The target is an archaeal PRC-barrel domain-containing protein.

Target sequence: MVLELNVTERKDVITKDGKKIGTLIGANVDTKTWTVLTLVVEVFKEVIEDLKIKKSVLKAPKITLKTDIVSVVGDVVQLSVDIKELKDYI

Starting antibody Fv, numbered sequentially along each chain: VH: EVQLVESGGGLVQPGGSLRLSCAASGFTFDDYRMHWVRQAPGKGLEWVASISLYVDSTSYADSVKGRFTISADTSKNTAYLQMNSLRAEDTAVYYCARDMKEGDVPLYALDYWGQGTLVTVSS VL: DIQMTQSPSSLSASVGDRVTITCRASQSVSYYFAWYQQKPGKAPKLLIYSASYLQSGVPSRFSGSRSGTDFTLTISSLQPEDFATYYCQQDGGKGHRLTFGQGTKVEIK

The predicted pose of the binder on its target:
Amino acid sequence: MVLELNVTERKDVITKDGKKIGTLIGANVDTKTWTVLTLVVEVFKEVIEDLKIKKSVLKAPKITLKTDIVSVVGDVVQLSVDIKELKDYI
Amino acid sequence: EVQLVESGGGLVQPGGSLRLSCAASGFTFDDYRMHWVRQAPGKGLEWVASISLYVDSTSYADSVKGRFTISADTSKNTAYLQMNSLRAEDTAVYYCARDMKEGDVPLYALDYWGQGTLVTVSS
Amino acid sequence: DIQMTQSPSSLSASVGDRVTITCRASQSVSYYFAWYQQKPGKAPKLLIYSASYLQSGVPSRFSGSRSGTDFTLTISSLQPEDFATYYCQQDGGKGHRLTFGQGTKVEIK
Repeated sequence: MVLELNVTERKDVITKDGKKIGTLIGANVDTKTWTVLTLVVEVFKEVIEDLKIKKSVLKAPKITLKTDIVSVVGDVVQLSVDIKELKDYI
Repeated sequence: EVQLVESGGGLVQPGGSLRLSCAASGFTFDDYRMHWVRQAPGKGLEWVASISLYVDSTSYADSVKGRFTISADTSKNTAYLQMNSLRAEDTAVYYCARDMKEGDVPLYALDYWGQGTLVTVSS
Repeated sequence: DIQMTQSPSSLSASVGDRVTITCRASQSVSYYFAWYQQKPGKAPKLLIYSASYLQSGVPSRFSGSRSGTDFTLTISSLQPEDFATYYCQQDGGKGHRLTFGQGTKVEIK
């Protein structure tokens, strides 16, 4: 079963090409292995529009990302891909 | 009940074209990534193409890029594979498959497959 | 692309045997990994997702595990209905470019 966990410290999420896309708000965790499968990121509405993500604008603007593109977690979450590649990891 | 039904396979000459269809039912089609996977006679599985209407993206295996086009018609809950410039090595059973989700969480596995449709490319 | 090296290519075993099939990924795929069973003339059937999670309706004699880039499918007590070809699959790479292992044919003796 997958468990969605929320985080209390919201870190900025930044692409390799330096674009701030939003903030980390949680993770999806596999409860059998207790492994983080994906991150949950609340993204700016412009990111939704620019990437042409077809999710309803009536819901909170959040996406899930594979964890293999996270290069550093510190004061920010640094991704290892440019913003144009981001859809490849949703 | 989730169902995927492929159609459009057949015999075609090299250089010809075919369009495969994958009719979906039993789930909210627009929320799922769909894949085409093929299997040549006596061979293993080979991923061909993927489409996601949720993130508005497509991807293709290098062996078919530029020749095949994946698309979808949400009003008909149907994915398509347009195959152009067909070659003998494209001969295979073509499956459509759904990428698994639990709620809104993608799980990156193919939980439902159609029965397959045979494409034969020969002179 | 990420290559999946599946072994063995075939095996023969008796009913009741413990069978182990392995896949090695050429780079990390995390837990974006699945196992499929295919019987002759049929579409593949999902057995294991997220490396170790049993799909609904799959018997508990099937299990999956991950150690780094090495993935294992185990059948704890082989049954006659387990005659099939097994494939591993990854989706840890860029662009959702799935790759499958070459397959393992399991023959019941």

Every structure and binding outcome here is a prediction, with no experimental measurement behind it.

Round 1 makes the heavy-chain substitution S57G in CDR-H2, and the binder is predicted to perform like the starting design. Serine only grazes target K87, as does glycine, so the side chain seems to contribute little. The starting design remains the template, the best design so far on which each round builds.

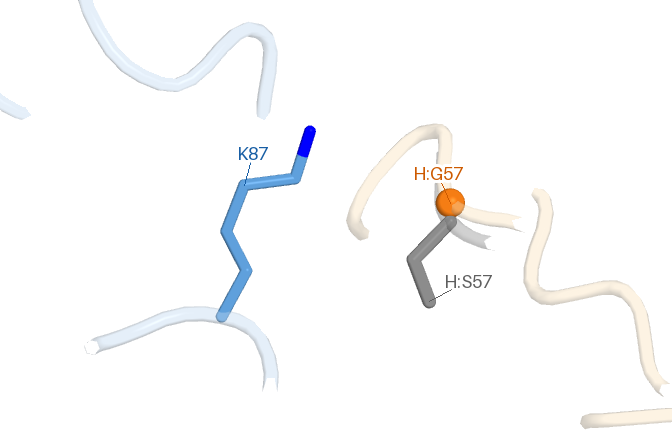
Heavy-chain S57G beside target K87, with the old side chain in gray, the new in orange and the target in blue. Each close-up shows one of several predicted models, with close polar atoms joined by dashes; some don't hold up in repeat predictions, and the text doesn't count them.

Round 2 pairs heavy-chain Y54W in CDR-H2 with light-chain S50G in CDR-L2, and computed binding is essentially unaltered. Heavy-chain position 54 keeps its backbone-to-backbone hydrogen bond with target K54, which needs no particular ring. The glycine gives up a faint contact with target L37. Neither substitution is kept.

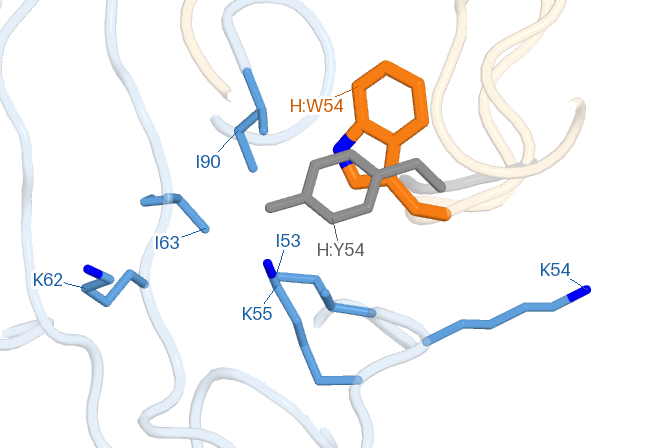
Heavy-chain Y54W near target I53, K54 and K55.

In round 3, heavy-chain V105Y with light-chain S30R is predicted to impair binding severely. The CDR-H3 valine rests against target V2 and N28, while the CDR-L1 serine skims target T67. The variant cannot be placed reliably on the target. Tyrosine may be too bulky for the valine's spot, but either substitution could be responsible, and both are dropped.

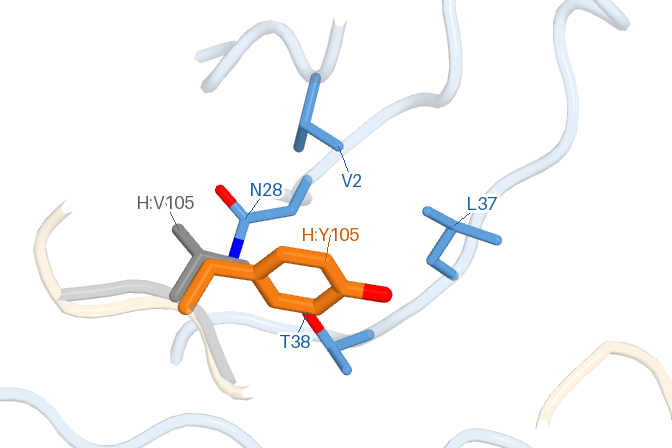
Heavy-chain V105Y with target V2, N28, L37 and T38.

Round 4's binder, bearing heavy-chain D104W in CDR-H3, is predicted to outperform the template. The aspartate has no lasting contact, whereas tryptophan lies across target V40, K62, I63 and T64. Its broad ring likely buries nonpolar surface that the short, charged side chain leaves exposed. Although light-chain H96 loses a hydrogen bond to target I90, D104W joins the template.

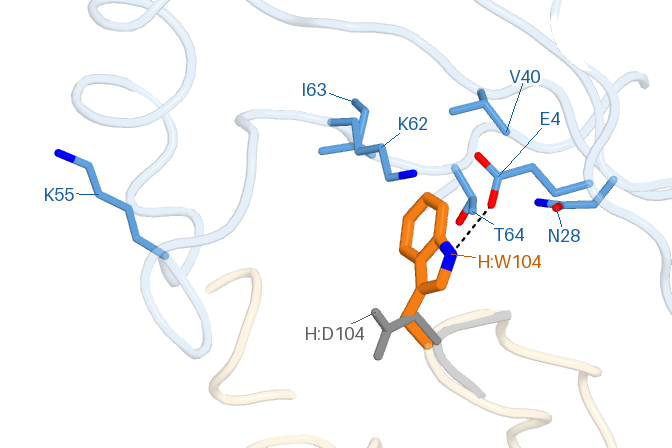
Heavy-chain D104W with target V40, K62, I63 and T64.

For round 5, heavy-chain Y108R in CDR-H3, computed binding is weaker. Tyrosine sits against target T38 and K66. Arginine retains only K66 and brings its own positive charge close to that lysine. Repulsion and lost packing are plausible causes, and the tyrosine stays.

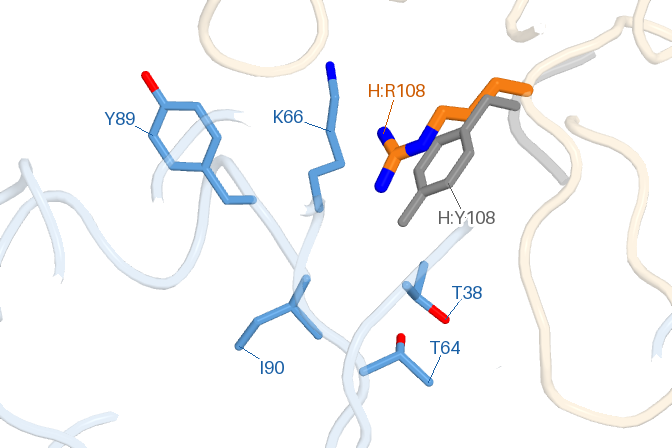
Heavy-chain Y108R near target T38, K66 and I90.

Round 6 combines heavy-chain D56W with light-chain Y31H, which probably makes no difference to modelled binding. In CDR-H2, tryptophan forfeits packing with target K52 and a backbone hydrogen bond to target K87. In CDR-L1, histidine still meets target T35 and adds packing and a hydrogen bond with target L37. Loss and gain may cancel, and neither substitution carries forward.

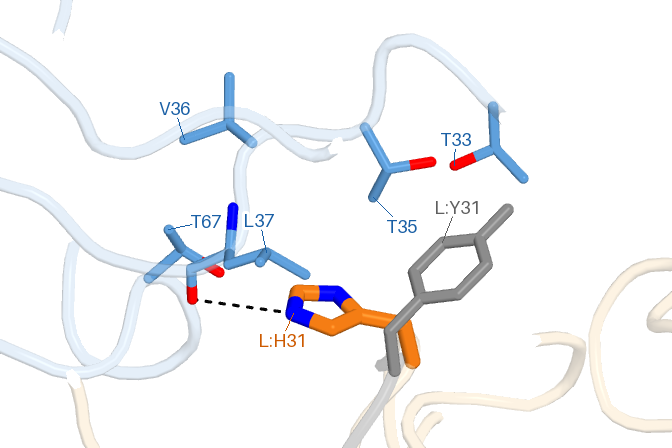
Light-chain Y31H beside target T33, T35 and L37.

With light-chain Y32T in CDR-L1, the round 7 binder is expected to perform like the template. Tyrosine hydrogen-bonds to the backbone of target L37 and T67 and leans on K66 and D68, while threonine hardly reaches K66. New hydrogen bonds elsewhere, from heavy-chain Y54 to target I90 and heavy-chain W104 to target T64, may compensate, though W104 also loses packing. The template keeps its tyrosine.

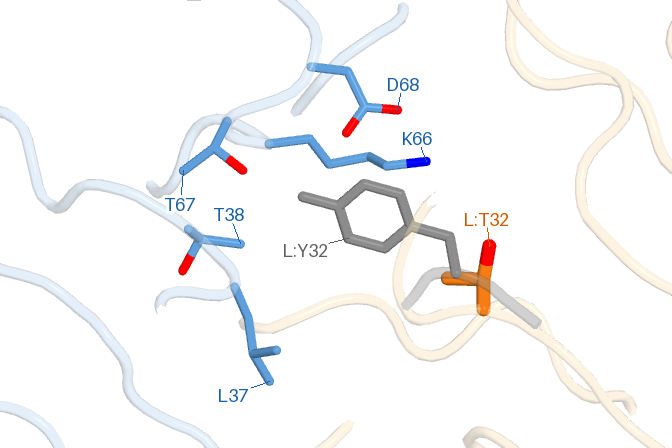
Light-chain Y32T with target L37, K66, T67 and D68.

Round 8 tries heavy-chain V55I in CDR-H2, and the computed result is tighter binding. Valine contacts target I53, K87 and I90. Isoleucine still nestles against both target isoleucines, and its backbone hydrogen-bonds to K87. The extra carbon may fill this hydrophobic patch more snugly. V55I enters the template.

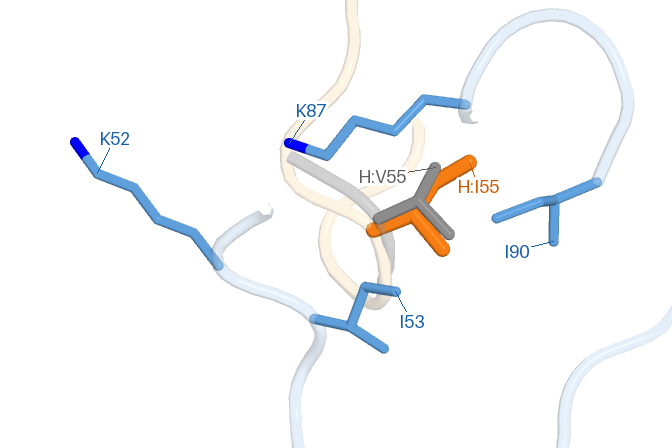
Heavy-chain V55I among target I53, K87 and I90.

Heavy-chain P106Q, in round 9, is expected to impair binding greatly. This CDR-H3 proline presses against target T64, and with glutamine no dependable bound structure emerges. Proline restricts the backbone, so it may hold the loop in a shape that presents its neighbours to the target. The proline stays.

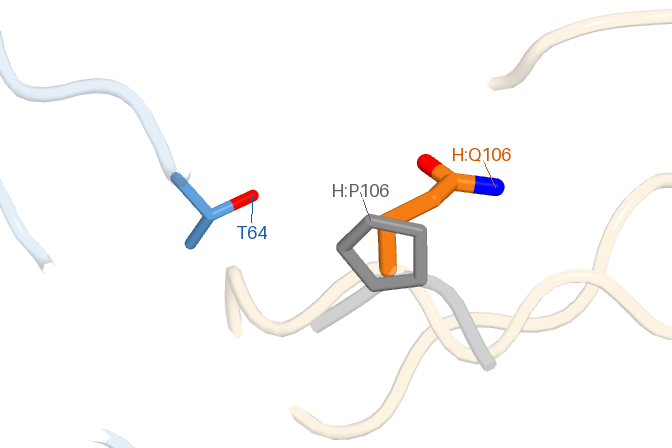
Heavy-chain P106Q with target T64.

The round 10 binder carries light-chain Y32W and is predicted to underperform the template by a wide margin. Tryptophan contacts target L37, T38 and K66 but lacks tyrosine's hydrogen bonds to the target backbone. Threonine loses those too without a penalty, so bulk is the likelier problem. In keeping with crowding, heavy-chain Y108 loses contact with target T38, and heavy-chain W104 with target I63. The substitution is discarded.

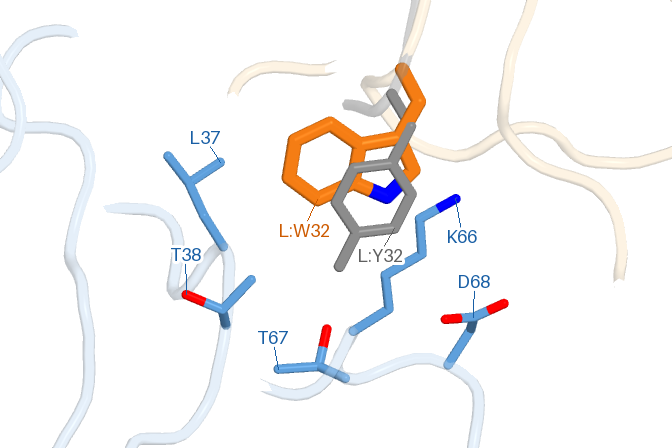
Light-chain Y32W near target L37, T38, K66 and T67.

Round 11 brings together heavy-chain L53Y and light-chain H96N, and computed binding tightens. In CDR-H2, leucine only brushes target K54, whereas tyrosine packs against it, as aromatic rings often do along lysine's hydrocarbon stem. In CDR-L3, asparagine preserves packing and a hydrogen bond with target D88 but drops histidine's bond to target I90. Nearby, light-chain G93 gains a backbone hydrogen bond to target D68, and light-chain K94 loses its salt bridge with target E85. This round cannot divide the credit, and both substitutions join the template.

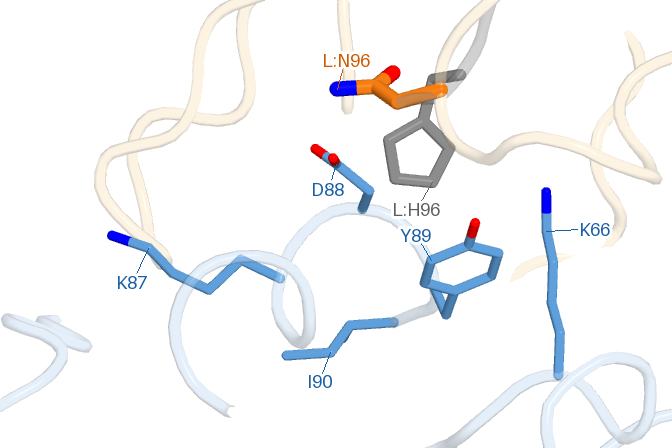
Light-chain H96N beside target D88, Y89 and I90.

In round 12, light-chain G93D in CDR-L3 is predicted to impair binding. The glycine's backbone hydrogen bond to target D68 disappears, and aspartate finds no stable partner. The two acids may repel each other, or the loop may need glycine's flexibility. The template is unchanged.

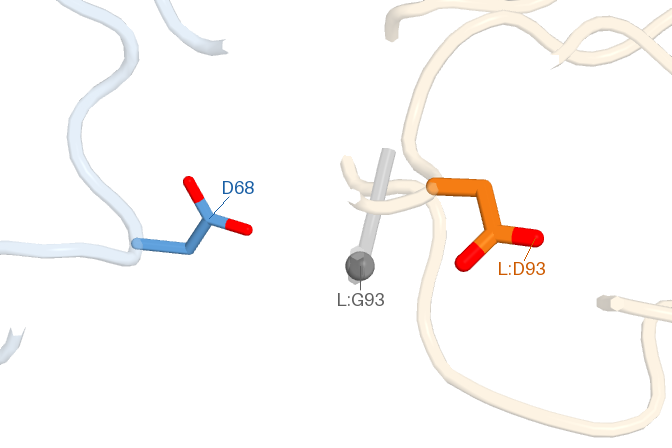
Light-chain G93D with target D68.

Round 13's binder, with light-chain Y32R, is modelled as underperforming the template. Arginine forms a salt bridge with target D68, but it also approaches the positive target K66 and gives up tyrosine's hydrogen bonds and its packing with target L37. As with tryptophan here, heavy-chain Y108 loses target T38. Repulsion and disturbed packing seem to outweigh the salt bridge, so tyrosine remains.

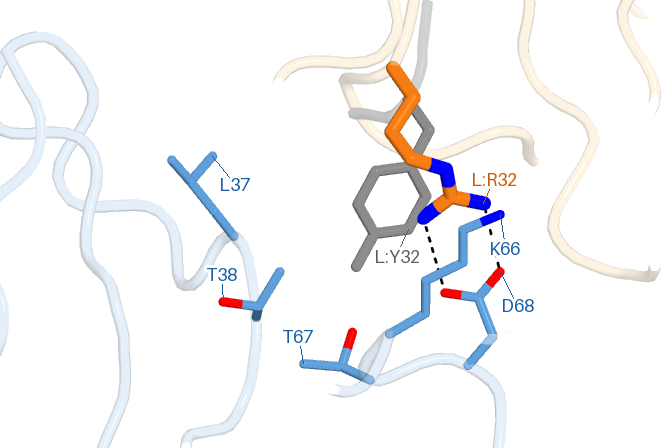
Light-chain Y32R near target L37, K66 and D68.

For heavy-chain Y53A in round 14, the computation gives weaker binding. Alanine scarcely reaches target K54, which the tyrosine ring lies against. This single change supports a contribution from the ring, though it does not settle what light-chain H96N adds in round 11. The tyrosine is retained.

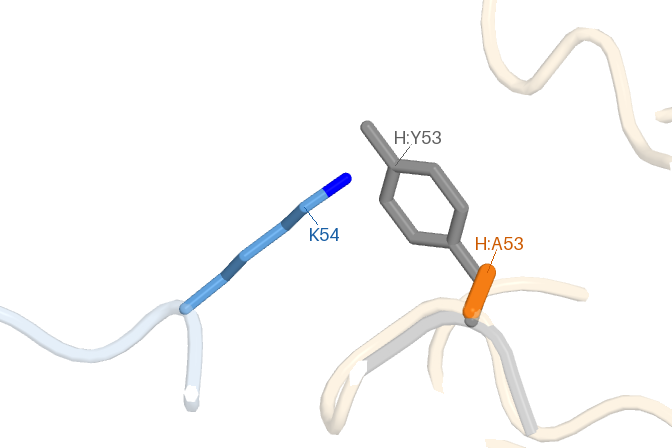
Heavy-chain Y53A beside target K54.

Round 15's heavy-chain L107M in CDR-H3 probably leaves predicted binding where it is. Methionine settles onto target V2 and L37, which leucine only skims, but heavy-chain E102 loses its packing with target M1 and V2. That looks like an even trade, and the template keeps leucine.

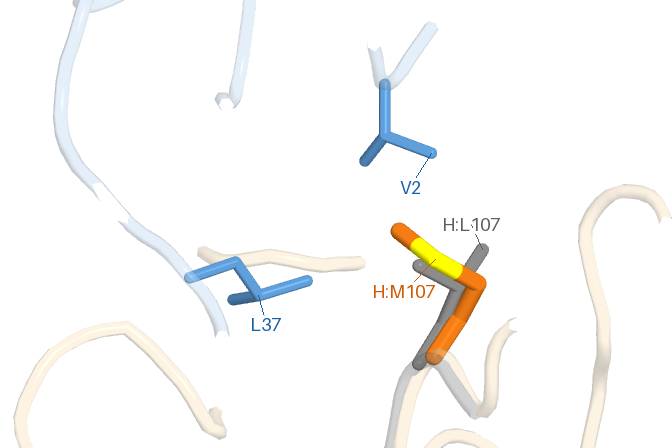
Heavy-chain L107M with target V2 and L37.

The binder bearing heavy-chain P106V in round 16 is predicted to fall far short of the template. Proline contacts target T64, while the valine variant yields no trustworthy placement. Valine is nonpolar and close to proline in size, yet fares like glutamine, which suggests that proline's backbone constraint is what matters. The substitution is dropped.

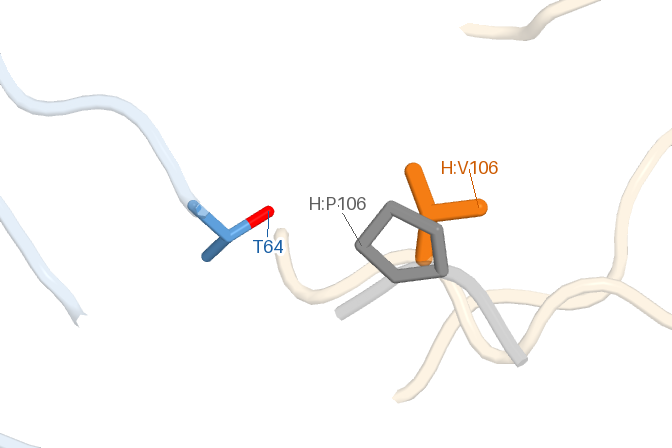
Heavy-chain P106V with target T64.

Round 17 introduces light-chain G92I in CDR-L3, and computed binding is about the same. Glycine lies at the fringe of target K66 and D68, and isoleucine packs against D68. However, that target aspartate loses its contact with light-chain Y32 and its hydrogen bond from light-chain G93, perhaps offsetting the gain. Glycine stays.

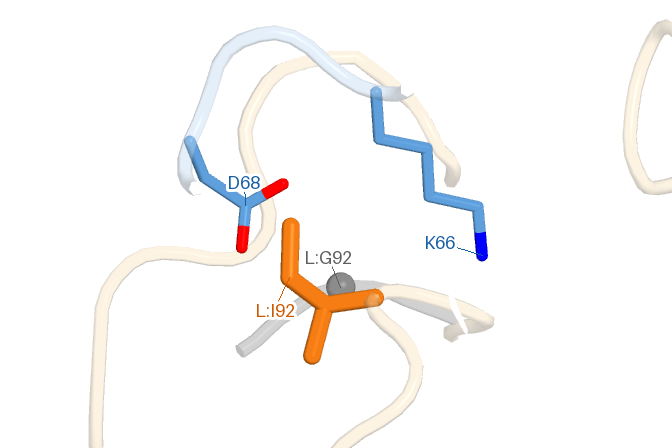
Light-chain G92I near target K66 and D68.

In round 18, light-chain Y53N in CDR-L2 is predicted to improve binding. Tyrosine packs with target M1, D30 and K32, and hydrogen-bonds to D30 and the backbone of M1, T31 and K32. Asparagine retains just the D30 bond and the K32 packing. Elsewhere, heavy-chain W104 gains contact with target E4, but the contacts do not clearly explain the improvement. Y53N is kept.

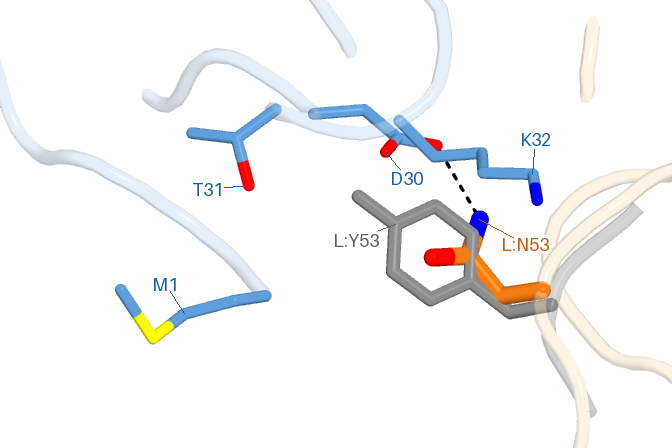
Light-chain Y53N beside target M1, D30, T31 and K32.

The best design overall combines heavy-chain L53Y/V55I/D104W with light-chain Y53N/H96N. It is predicted to bind far better than the starting design, and its interface is modelled with confidence.

Final sequence: VH: EVQLVESGGGLVQPGGSLRLSCAASGFTFDDYRMHWVRQAPGKGLEWVASISYYIDSTSYADSVKGRFTISADTSKNTAYLQMNSLRAEDTAVYYCARDMKEGWVPLYALDYWGQGTLVTVSS VL: DIQMTQSPSSLSASVGDRVTITCRASQSVSYYFAWYQQKPGKAPKLLIYSASNLQSGVPSRFSGSRSGTDFTLTISSLQPEDFATYYCQQDGGKGNRLTFGQGTKVEIK

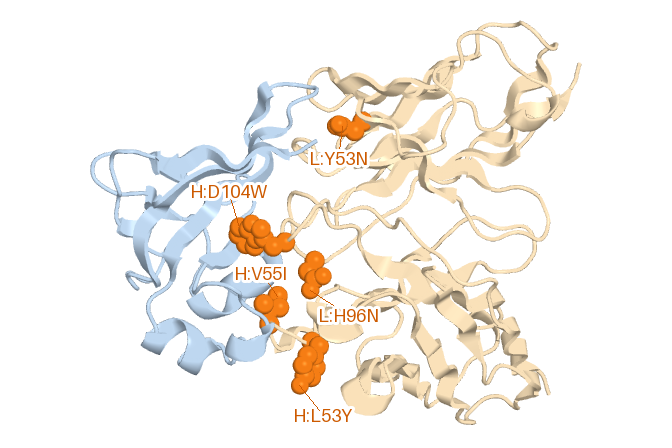
The whole final complex, with the target in pale blue, the binder in pale orange and side chains that differ from the start as orange spheres.

Against this target, the predictions favor a CDR-H3 with a firmly shaped, largely nonpolar face. On the heavy chain, that means tryptophan at 104 to cover target V40 and K62 through T64, proline at 106 against target T64, and tyrosine at 108 beside target T38 and K66. Valine is the cautious choice at heavy-chain 105, where a replacement is tested only in a pair. In CDR-H2, they favor an aromatic ring at 53 along target K54 and isoleucine at 55 against target I53 and I90.

On the light chain, the predictions favor the small, polar asparagine at 53 next to target D30, and glycine at 93 next to target D68. Light-chain D91 forms a salt bridge with target K66 but is never varied, and light-chain N96 meets target D88 with its own benefit unresolved. Tyrosine suits light-chain 32, although an earlier template tolerates threonine.

The changes to avoid, by these predictions, are replacing heavy-chain P106, enlarging light-chain 32 to tryptophan, placing arginine near target K66 and putting aspartate at light-chain 93. A new contact is best judged together with whatever it displaces elsewhere in the interface.